Student: The target is 3-oxoacyl-[acyl-carrier-protein] reductase, an enzyme of fatty acid synthesis, and the binder is a nanobody. Residue numbers simply count along each chain.
Target sequence: MNTNKRTCVITGASRGIGRAITKELGQSGANVIVNYRSSESAAYDVAESIEENGGTAVPVQADVSDISEVRAMRDTVHGEFGSIDVLVNNAGITVDKTFTNMTEEDWKQVIDVNLGGVFNCTKTFYEDIKKANEGRLINISSVIGKQGNYGQSNYAASKSGMLGFTRSIALELASSGSTANCVAPGYTRTDMVDDVPEDIQDKLRSKIPLNRFAEPEEIANVVRFLASEESSYMTGEVIDVNGAIDL
Starting nanobody: QVQLQESGGGSVQAGGSLTLSCAASGYTIKAFYMGWFRQAPGKENEGVAAISPDGSSTTYADSVKGRFTISRDNAKDTVYLRMNSLKPEDTAIYYCASMLILGDMGVVESYWGQGTQVTVSS

Modelled complex:
């Protein structure tokens, strides 16, 4: 049992990588905040799974693009746990269009959630993380933020922009001993992959030197390491977890 | 082996209606975004309408909103474009496309049909 129990907020925690991170941190003994925007039943299923295994999980609805909702989430979290030690910014969306067809709204929607949400959550919880013993900011980027991708200029910009943001926050947190890092996943397995024809799946896997998609748990394991005391000298880093698709 | 085949094109007077069909063979469309594109003589390819895999979300070019309706029948692997109140400006070759979008991977595959001519006379 951890006698100095940590409290973690994970944004976009109800599905995919966010769900895996939330379960991994909860299994490790942390109090976890299961942030969701619209997938309430999925968020409560995650919380129930964690609590069935003896953990503590609290679902909290907030749209990360709206700083007023993020502040309300902080008030809930502070009422339950007093402060947080770890913030994982994972919430994100895609609105994919060729640049010719991309509208200002398509751009703004993605930027406001993926990059604006990182600002809103980090700003709201910054003092908690700064004052925490071994505070951690962990931002989930993407290989697309490093490579770009056809039809994803908005998504790529948002995932690239958080890299510089994270490095600046790392410099400002350094005197307090708290750290800020990014994880950049590559192609990660989702339930949608099961509906994809096998020959297309083979084509996708062949682009990855490890010749398979990552499991969400493989990303979550890296996040758990970065959230731990064992990563105390790592700050301002971008950790690629992509099976060598981006070298 | 994978094929999209458009049908239902032809000539019609302004104000008339046509329904285009697009049948997929060699795969199922249920995981795919489906769309209609058109190319008029001397112009760029233009997106006309798109529909999500489960049919819950549709989008339309401003030039066709209120006049065109996209729909899909996943059991038949077929997509439709109902075109009402046709104008001479709608004259084009119409192409069906399927696009596999896998979250933050983006569009990872696309297939295109051969096109069907629609001609709207004044």
């Amino acid at each position: 049992m951890n006698t100095n129990k940590r409290t973690c907020v994970i944004t976009g925690a109800s599905r995919g990588i966010g769900r895996a991170i939330t379960k991994e941190l909860g299994q490790s003994g942390a109090n976890v905040i299961v942030n969701y925007r619209s997938s309430e039943s999925a968020a409560y299923d995650v919380a129930e799974s964690i609590e069935e295994n003896g953990g503590t999980a609290v679902p909290v609805q907030a749209d990360v693009s709206d700083i007023s909702e993020v502040r309300a989430m902080r008030d809930t979290v502070h009422g339950e746990f007093g402060s947080i030690d770890v913030l994982v910014n994972n919430a994100g969306i895609t609105v994919d269009k060729t640049f010719t067809n991309m509208t200002e709204e398509d751009w703004k929607q993605v930027i406001d959630v993926n990059l604006g949400g990182v600002f809103n959550c980090t700003k709201t919880f910054y003092e908690d993380i700064k004052k925490a013993n071994e505070g951690r900011l962990i931002n989930i980027s993407s290989v697309i933020g490093k490579q770009g991708n056809y039809g994803q200029s908005n998504y790529a910009a948002s995932k690239s922009g958080m890299l510089g943001f994270t490095r600046s926050i790392a410099l400002e947190l350094a005197s307090s001993g708290s750290t800020a890092n990014c994880v950049a996943p590559g192609y990660t397995r989702t339930d949608m992959v099961d509906d994809v024809p096998e020959d297309i799946q083979d084509k996708l896997r062949s682009k990855i030197p490890l010749n398979r998609f990552a499991e969400p748990e493989e990303i979550a394991n890296v996040v758990r390491f970065l959230a731990s005391e064992e990563s105390s000298y790592m700050t301002g880093e971008v950790i690629d977890v992509n099976g060598a698709i981006d070298l | 082996q994978v094929q999209l085949q458009e049908s239902g094109g032809g000539s019609v007077q302004a104000g008339g209606s046509l329904t285009l069909s697009c049948a997929a063979s060699g795969y199922t469309i249920k995981a795919f975004y489906m769309g209609w594109f058109r190319q008029a003589p001397g112009k760029e390819n233009e997106g006309v309408a798109a529909i999500s895999p489960d049919g819950s979300s549709t989008t339309y070019a401003d030039s066709v909103k209120g006049r065109f309706t996209i729909s899909r029948d996943n059991a038949k692997d077929t997509v439709y474009l109902r075109m009402n109140s046709l104008k001479p400006e709608d004259t084009a070759i119409y192409y069906c496309a399927s696009m596999l979008i896998l979250g933050d991977m983006g569009v990872v595959e696309s297939y295109w049909g051969q096109g069907t001519q629609v001609t709207v006379s004044s």
How does this starting design sit on the target?

Tutor: Keep in mind that the structures and the binding outcomes here are all computed; nothing has been measured. In the model, CDR3 does most of the work. Binder D104 hydrogen-bonds to target Y155 and, through its backbone, to Q152. M105 lies against Y187 and makes a backbone hydrogen bond to N149. L100 touches V196, V108 touches L204, and Y111 touches I200. E109 also rests on I200 while forming a salt bridge with K203. From CDR1, A31 sits against D195, and K30 forms a salt bridge with that same residue.

Student: The first design makes one swap, L102G, in CDR3. What does removing that side chain do?

Tutor: Predicted affinity is lower, so the parent sequence stays as it is. L102 makes only slight contact with target V196 and L204. The model can't place G102 reliably, so its new contacts are unknown. Glycine has no side chain to offer those nonpolar neighbors, which may be part of the cost.

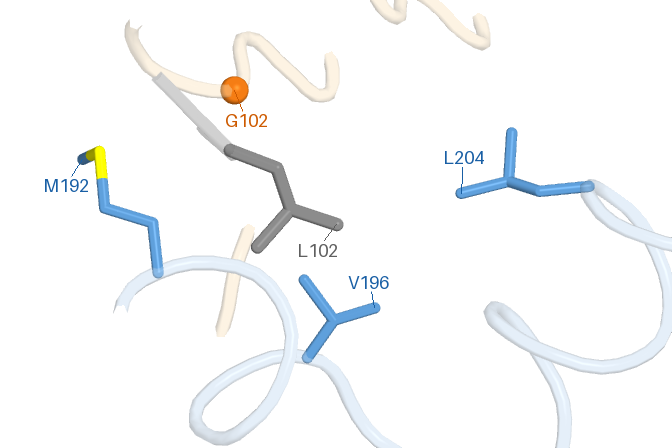
L102G in close-up, with the old side chain in gray, the new one in orange and target residues M192, V196 and L204 in blue. The close-ups each come from a single predicted structure, whose polar contacts are dashed; some don't hold up in repeat predictions, and the text doesn't count them.

Student: The next design changes three CDR3 residues together: G103H, D104K and V108M. How does it fare?

Tutor: Its predicted affinity is lower than the parent's, and none of the swaps is kept. Before the change, G103 grazes T94 and Q152, D104 holds Y155 and Q152, and V108 rests on L204. No dependable placement exists for the replacements. Lysine reverses the charge at 104, a plausible source of trouble, but the three swaps can't be separated.

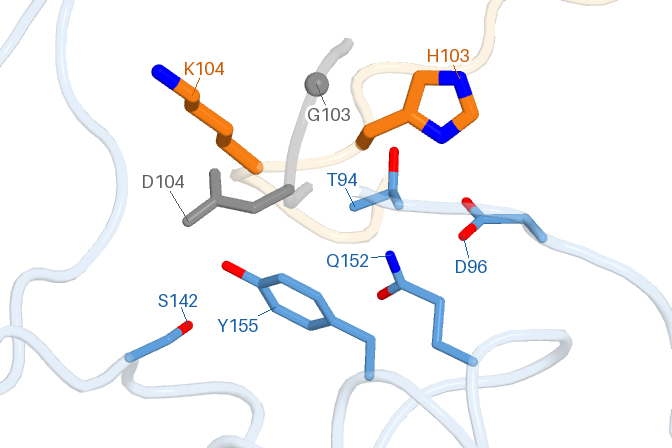
D104K and G103H in close-up, with target residues T94, D96, S142, Q152 and Y155.

Student: What about two gentler swaps, G106A with V108L? Each adds only a little bulk.

Tutor: Even so, predicted affinity is lower, and the parent sequence is unchanged. G106 passes close to target D96, N149 and Q152, while V108 sits on L204. Extra bulk may be unwelcome in one or both places, but the modelled pose is too uncertain to show where.

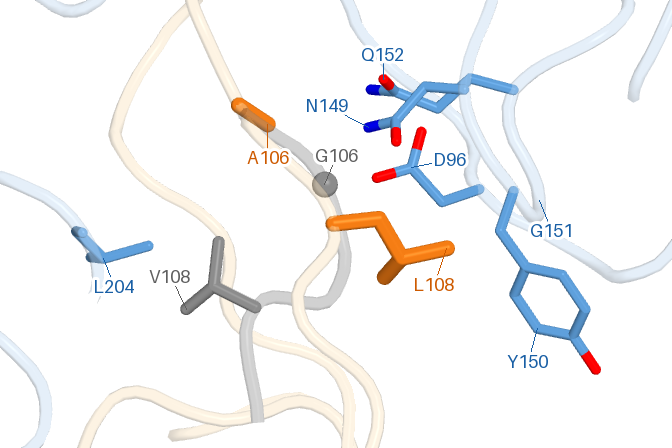
G106A and V108L in close-up, with target residues D96, N149, Y150, G151, Q152 and L204.

Student: Now a single swap, E109Y. It gives up the negative charge that pairs with K203. Is that a bad trade?

Tutor: Predicted affinity is higher, and Y109 joins the parent sequence. The old glutamate touches I200 and forms a salt bridge with K203. Tyrosine still touches I200 and replaces the salt bridge with a hydrogen bond to K203. The likely gain is its large aromatic ring, which suits a nonpolar neighbor such as I200 better than a charged group does.

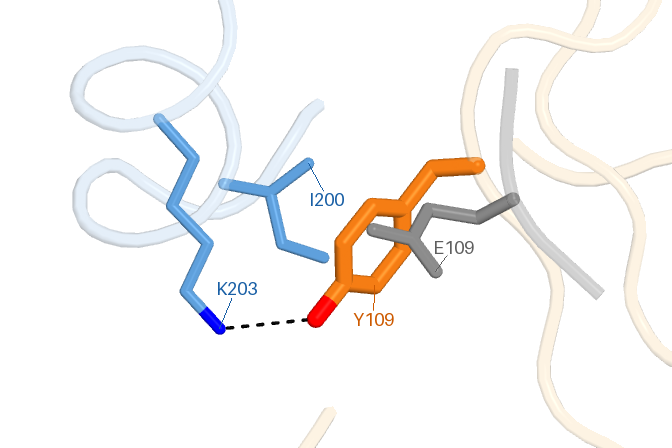
E109Y in close-up, with target residues I200 and K203.

Student: Building on Y109, the next design combines D104T, M105G and V108L. What happens?

Tutor: Predicted affinity is much lower, so the parent sequence keeps D104, M105 and V108. In this parent, D104 hydrogen-bonds to S142 and Y155, with a backbone bond to Q152. M105 lies against V143, I144 and Y187, and V108 touches Y187 and L204. Glycine at 105 removes a sizeable nonpolar side chain, which probably doesn't help, but this design can't say which swap matters most. The new residues have no reliable modelled position.

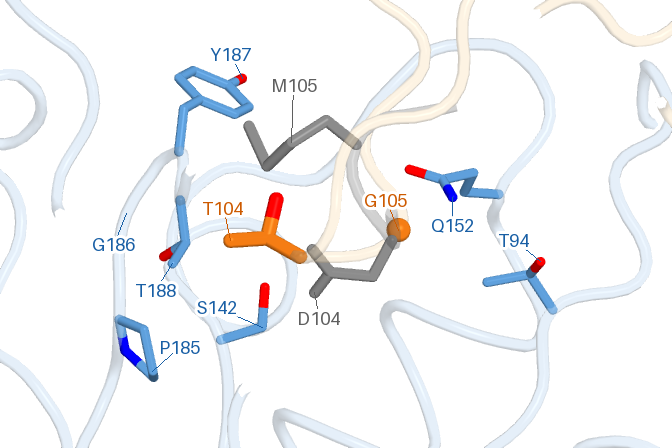
D104T and M105G in close-up, with target residues T94, S142, Q152, P185, G186, Y187 and T188.

Student: Then consider D104T alone, on that same parent.

Tutor: That one swap is enough to make predicted affinity much lower, and D104 stays. The aspartate's links to S142, Y155 and Q152 are the contacts at stake. Threonine is polar but uncharged, so it may not make up for the acid here. With no trustworthy pose for T104, that remains an inference.

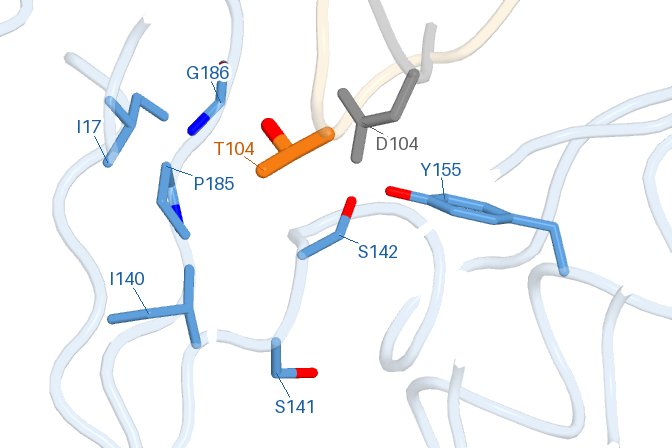
D104T in close-up, with target residues I17, I140, S141, S142, Y155, P185 and G186.

Student: The same D104T now appears with two companions, K30L and G103E. Does the company change anything?

Tutor: It does: predicted affinity is higher, and all three swaps enter the parent sequence. E103 now reaches G16 and I17, and its side chain hydrogen-bonds to the backbone of I17, where G103 only grazed T190. T104 bonds through its own backbone to S142 and Y155, while its side chain bonds to the backbone of G186 and it also touches P185. In CDR1, K30 loses its salt bridge with D195, but L30 rests on M192 as well as D195. Nearby, M105 trades its backbone bond to N149 for one to Q152, Y27 gains P197, and L102 loses F213. The new glutamate contacts may help offset the loss of D104, though no design tests them apart from K30L.

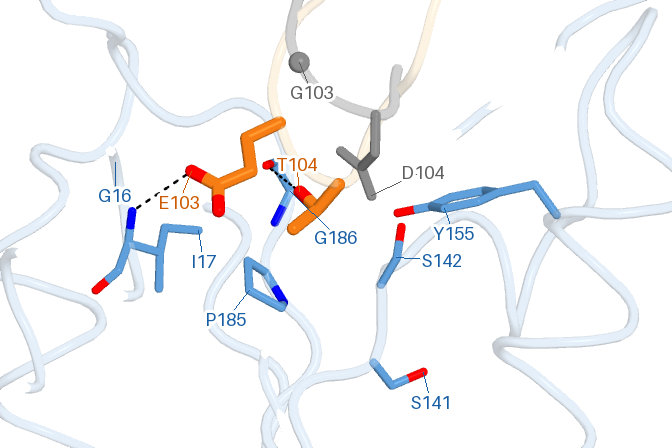
D104T and G103E in close-up, with target residues G16, I17, S141, S142, Y155, P185 and G186.

Student: From this new parent, the next design pairs Y27R in CDR1 with V107L in CDR3.

Tutor: Predicted affinity is much lower, and neither swap is carried forward. Y27 sits against P197, while V107 touches D96 and holds it with a backbone hydrogen bond. Arginine puts a charge where an aromatic ring met a proline, a likely poor exchange. Leucine may contribute too, and the uncertain pose doesn't settle it.

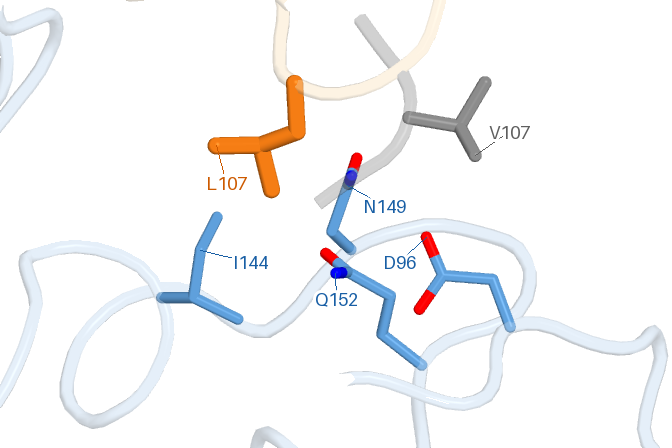
V107L in close-up, laid onto the earlier design's pose, with target residues D96, I144, N149 and Q152.

Student: And V107I, made alone?

Tutor: Predicted affinity is about the same, so the parent sequence keeps V107. I107 still touches D96 and keeps the backbone hydrogen bond to it. The only recorded loss is E103's contact with G16. Isoleucine is only slightly larger than valine and equally nonpolar, which probably explains why so little changes.

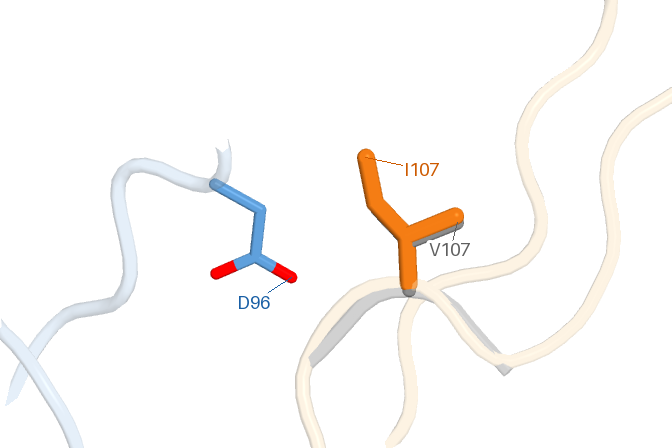
V107I in close-up, with target residue D96.

Student: Next comes Y109V, which keeps a nonpolar side chain at 109 but removes the ring.

Tutor: Predicted affinity is much lower, and Y109 remains. In the current parent, Y109's listed contact is with I200. Valine is nonpolar but far smaller, so it probably covers less of that neighbor. V109 itself can't be placed with confidence.

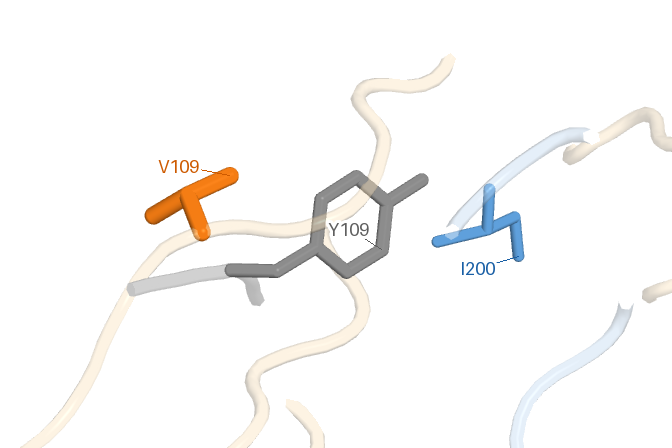
Y109V in close-up, with target residue I200.

Student: The following design swaps Y27L, T28P and Y109A together. What do the predictions say?

Tutor: Predicted affinity falls a long way below the parent's, and nothing is kept. Y27 touches P197, T28 touches D195 and Y109 touches I200. Alanine leaves very little side chain to cover I200, a plausible contributor. The CDR1 swaps may also hurt, but their shares can't be told apart, and the model offers no firm pose.

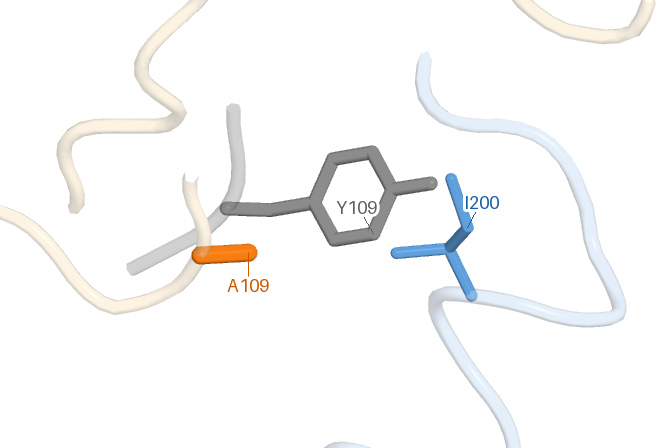
Y109A in close-up, with target residue I200.

Student: Y109A returns in another design, this time with Y27P and L30E.

Tutor: Again, predicted affinity is much lower, and the parent sequence stands. L30 rests on M192 and D195. Glutamate would bring a negative charge close to D195, which is also negative, so repulsion is a reasonable suspicion. Y27P and Y109A put the contacts with P197 and I200 at risk as well, so no single swap can take the blame.

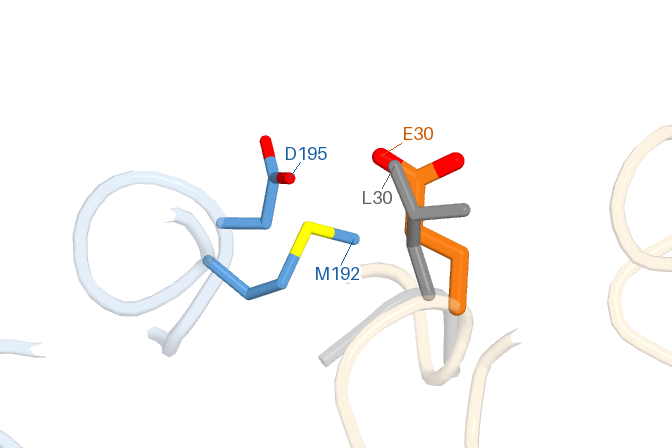
L30E in close-up, laid onto the earlier design's pose, with target residues M192 and D195.

Student: What about E103D, T104M and G106T, all in CDR3?

Tutor: Predicted affinity is much lower, and all three are dropped. E103 reaches G16 and I17, T104 links to S142, Y155 and G186, and G106 passes near T94, D96 and Q152. Aspartate keeps the charge of glutamate but is shorter, and methionine lacks threonine's hydroxyl, so either could weaken those links. The new side chains have no reliable placement, and the effects stay tangled.

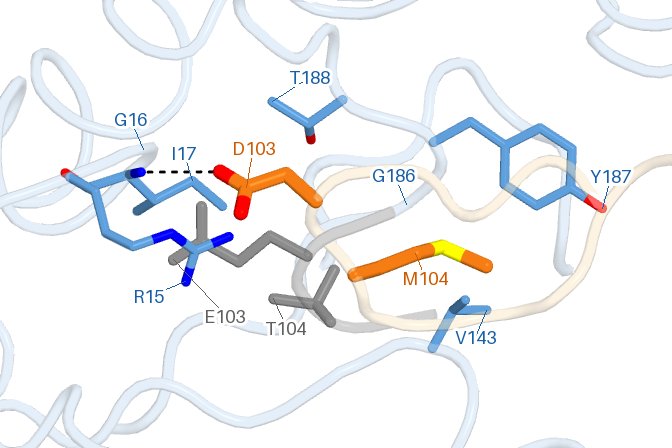
T104M and E103D in close-up, with target residues R15, G16, I17, V143, G186, Y187 and T188.

Student: Another trio: T28K, I101L and L102P.

Tutor: This also gives a much lower predicted affinity, leaving the parent sequence alone. T28 touches D195, I101 makes only a faint contact with T94, and L102 sits against Y187. Lysine could in principle suit the acidic D195, so the contacts don't readily explain the drop. Proline's rigidity may disturb the loop, but that is only a guess for a three-swap design.

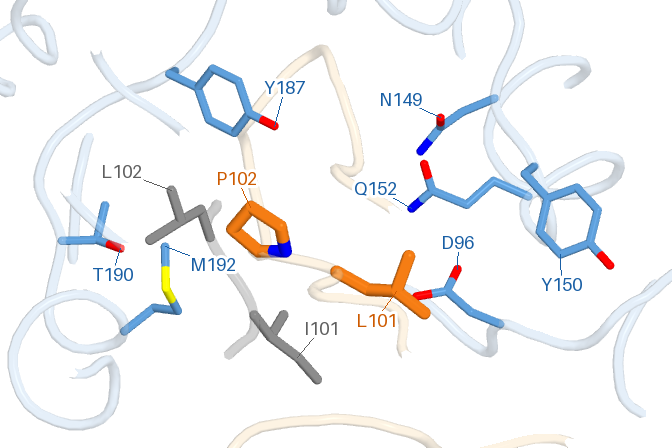
L102P and I101L in close-up, with target residues D96, N149, Y150, Q152, Y187, T190 and M192.

Student: Now L102M comes with Y111W. Both replacements stay largely nonpolar.

Tutor: Predicted affinity is higher, and both swaps join the parent sequence. L102 touches only Y187, whereas M102 touches Y187 and F213. Y111 has no steady target contact in this parent, while W111 rests on I200. V2, in the framework, also gains a contact with P197. Added nonpolar contact is the likely reason, though the two swaps aren't tested separately.

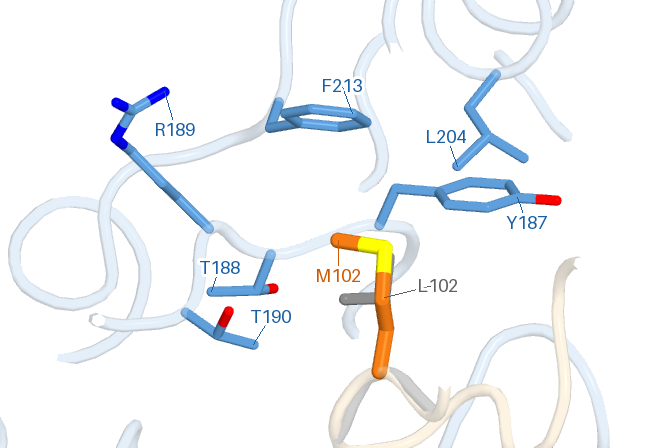
L102M in close-up, with target residues Y187, T188, R189, T190, L204 and F213.

Student: So which design comes out best overall?

Tutor: This one does, carrying K30L, L102M, G103E, D104T, E109Y and Y111W. Its predicted affinity is far higher than the starting design's, though the modelled interface is only moderately confident.
Best design: QVQLQESGGGSVQAGGSLTLSCAASGYTILAFYMGWFRQAPGKENEGVAAISPDGSSTTYADSVKGRFTISRDNAKDTVYLRMNSLKPEDTAIYYCASMLIMETMGVVYSWWGQGTQVTVSS

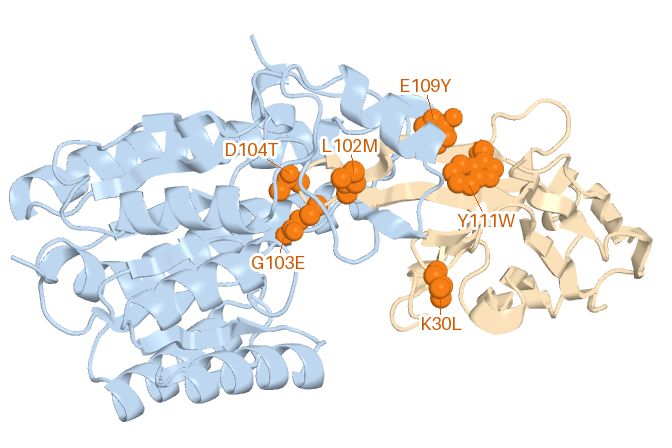
The whole complex, with the target in pale blue, the binder in pale orange and the side chains that differ from the start as orange spheres.

Student: What does this target want from a binder, then?

Tutor: The predictions favor a CDR3-led interface with a different kind of side chain at each key position. At 109, facing I200, they favor a large aromatic: tyrosine beats glutamate, valine alone is much worse, and alanine appears only in designs that fall far. At 102, near Y187 and F213, a sizeable, flexible nonpolar residue looks best; glycine alone lowers predicted affinity, and proline fails in company. Tryptophan at 111 may help cover I200, but it is tested only alongside L102M.

Positions 103 and 104 are best treated as a pair. Glutamate at 103 can reach I17, and threonine at 104 can bond to G186, yet threonine without G103E and K30L is much worse. Lysine or methionine at 104 appears only in losing groups. At 107, valine and isoleucine are about equal, and both keep the backbone bond to D96.

In CDR1, leucine at 30 belongs to a winning group, while glutamate there, near acidic D195, belongs to a losing one. Tyrosine at 27, against P197, is worth keeping, since arginine, leucine and proline all occur in designs that drop sharply, though never alone. The same caution covers glycine at 106 and valine at 108: every group that changes them does worse, but no design isolates either. Above all, the predictions warn against shrinking the side chain at 109 and against changing 104 without its partners.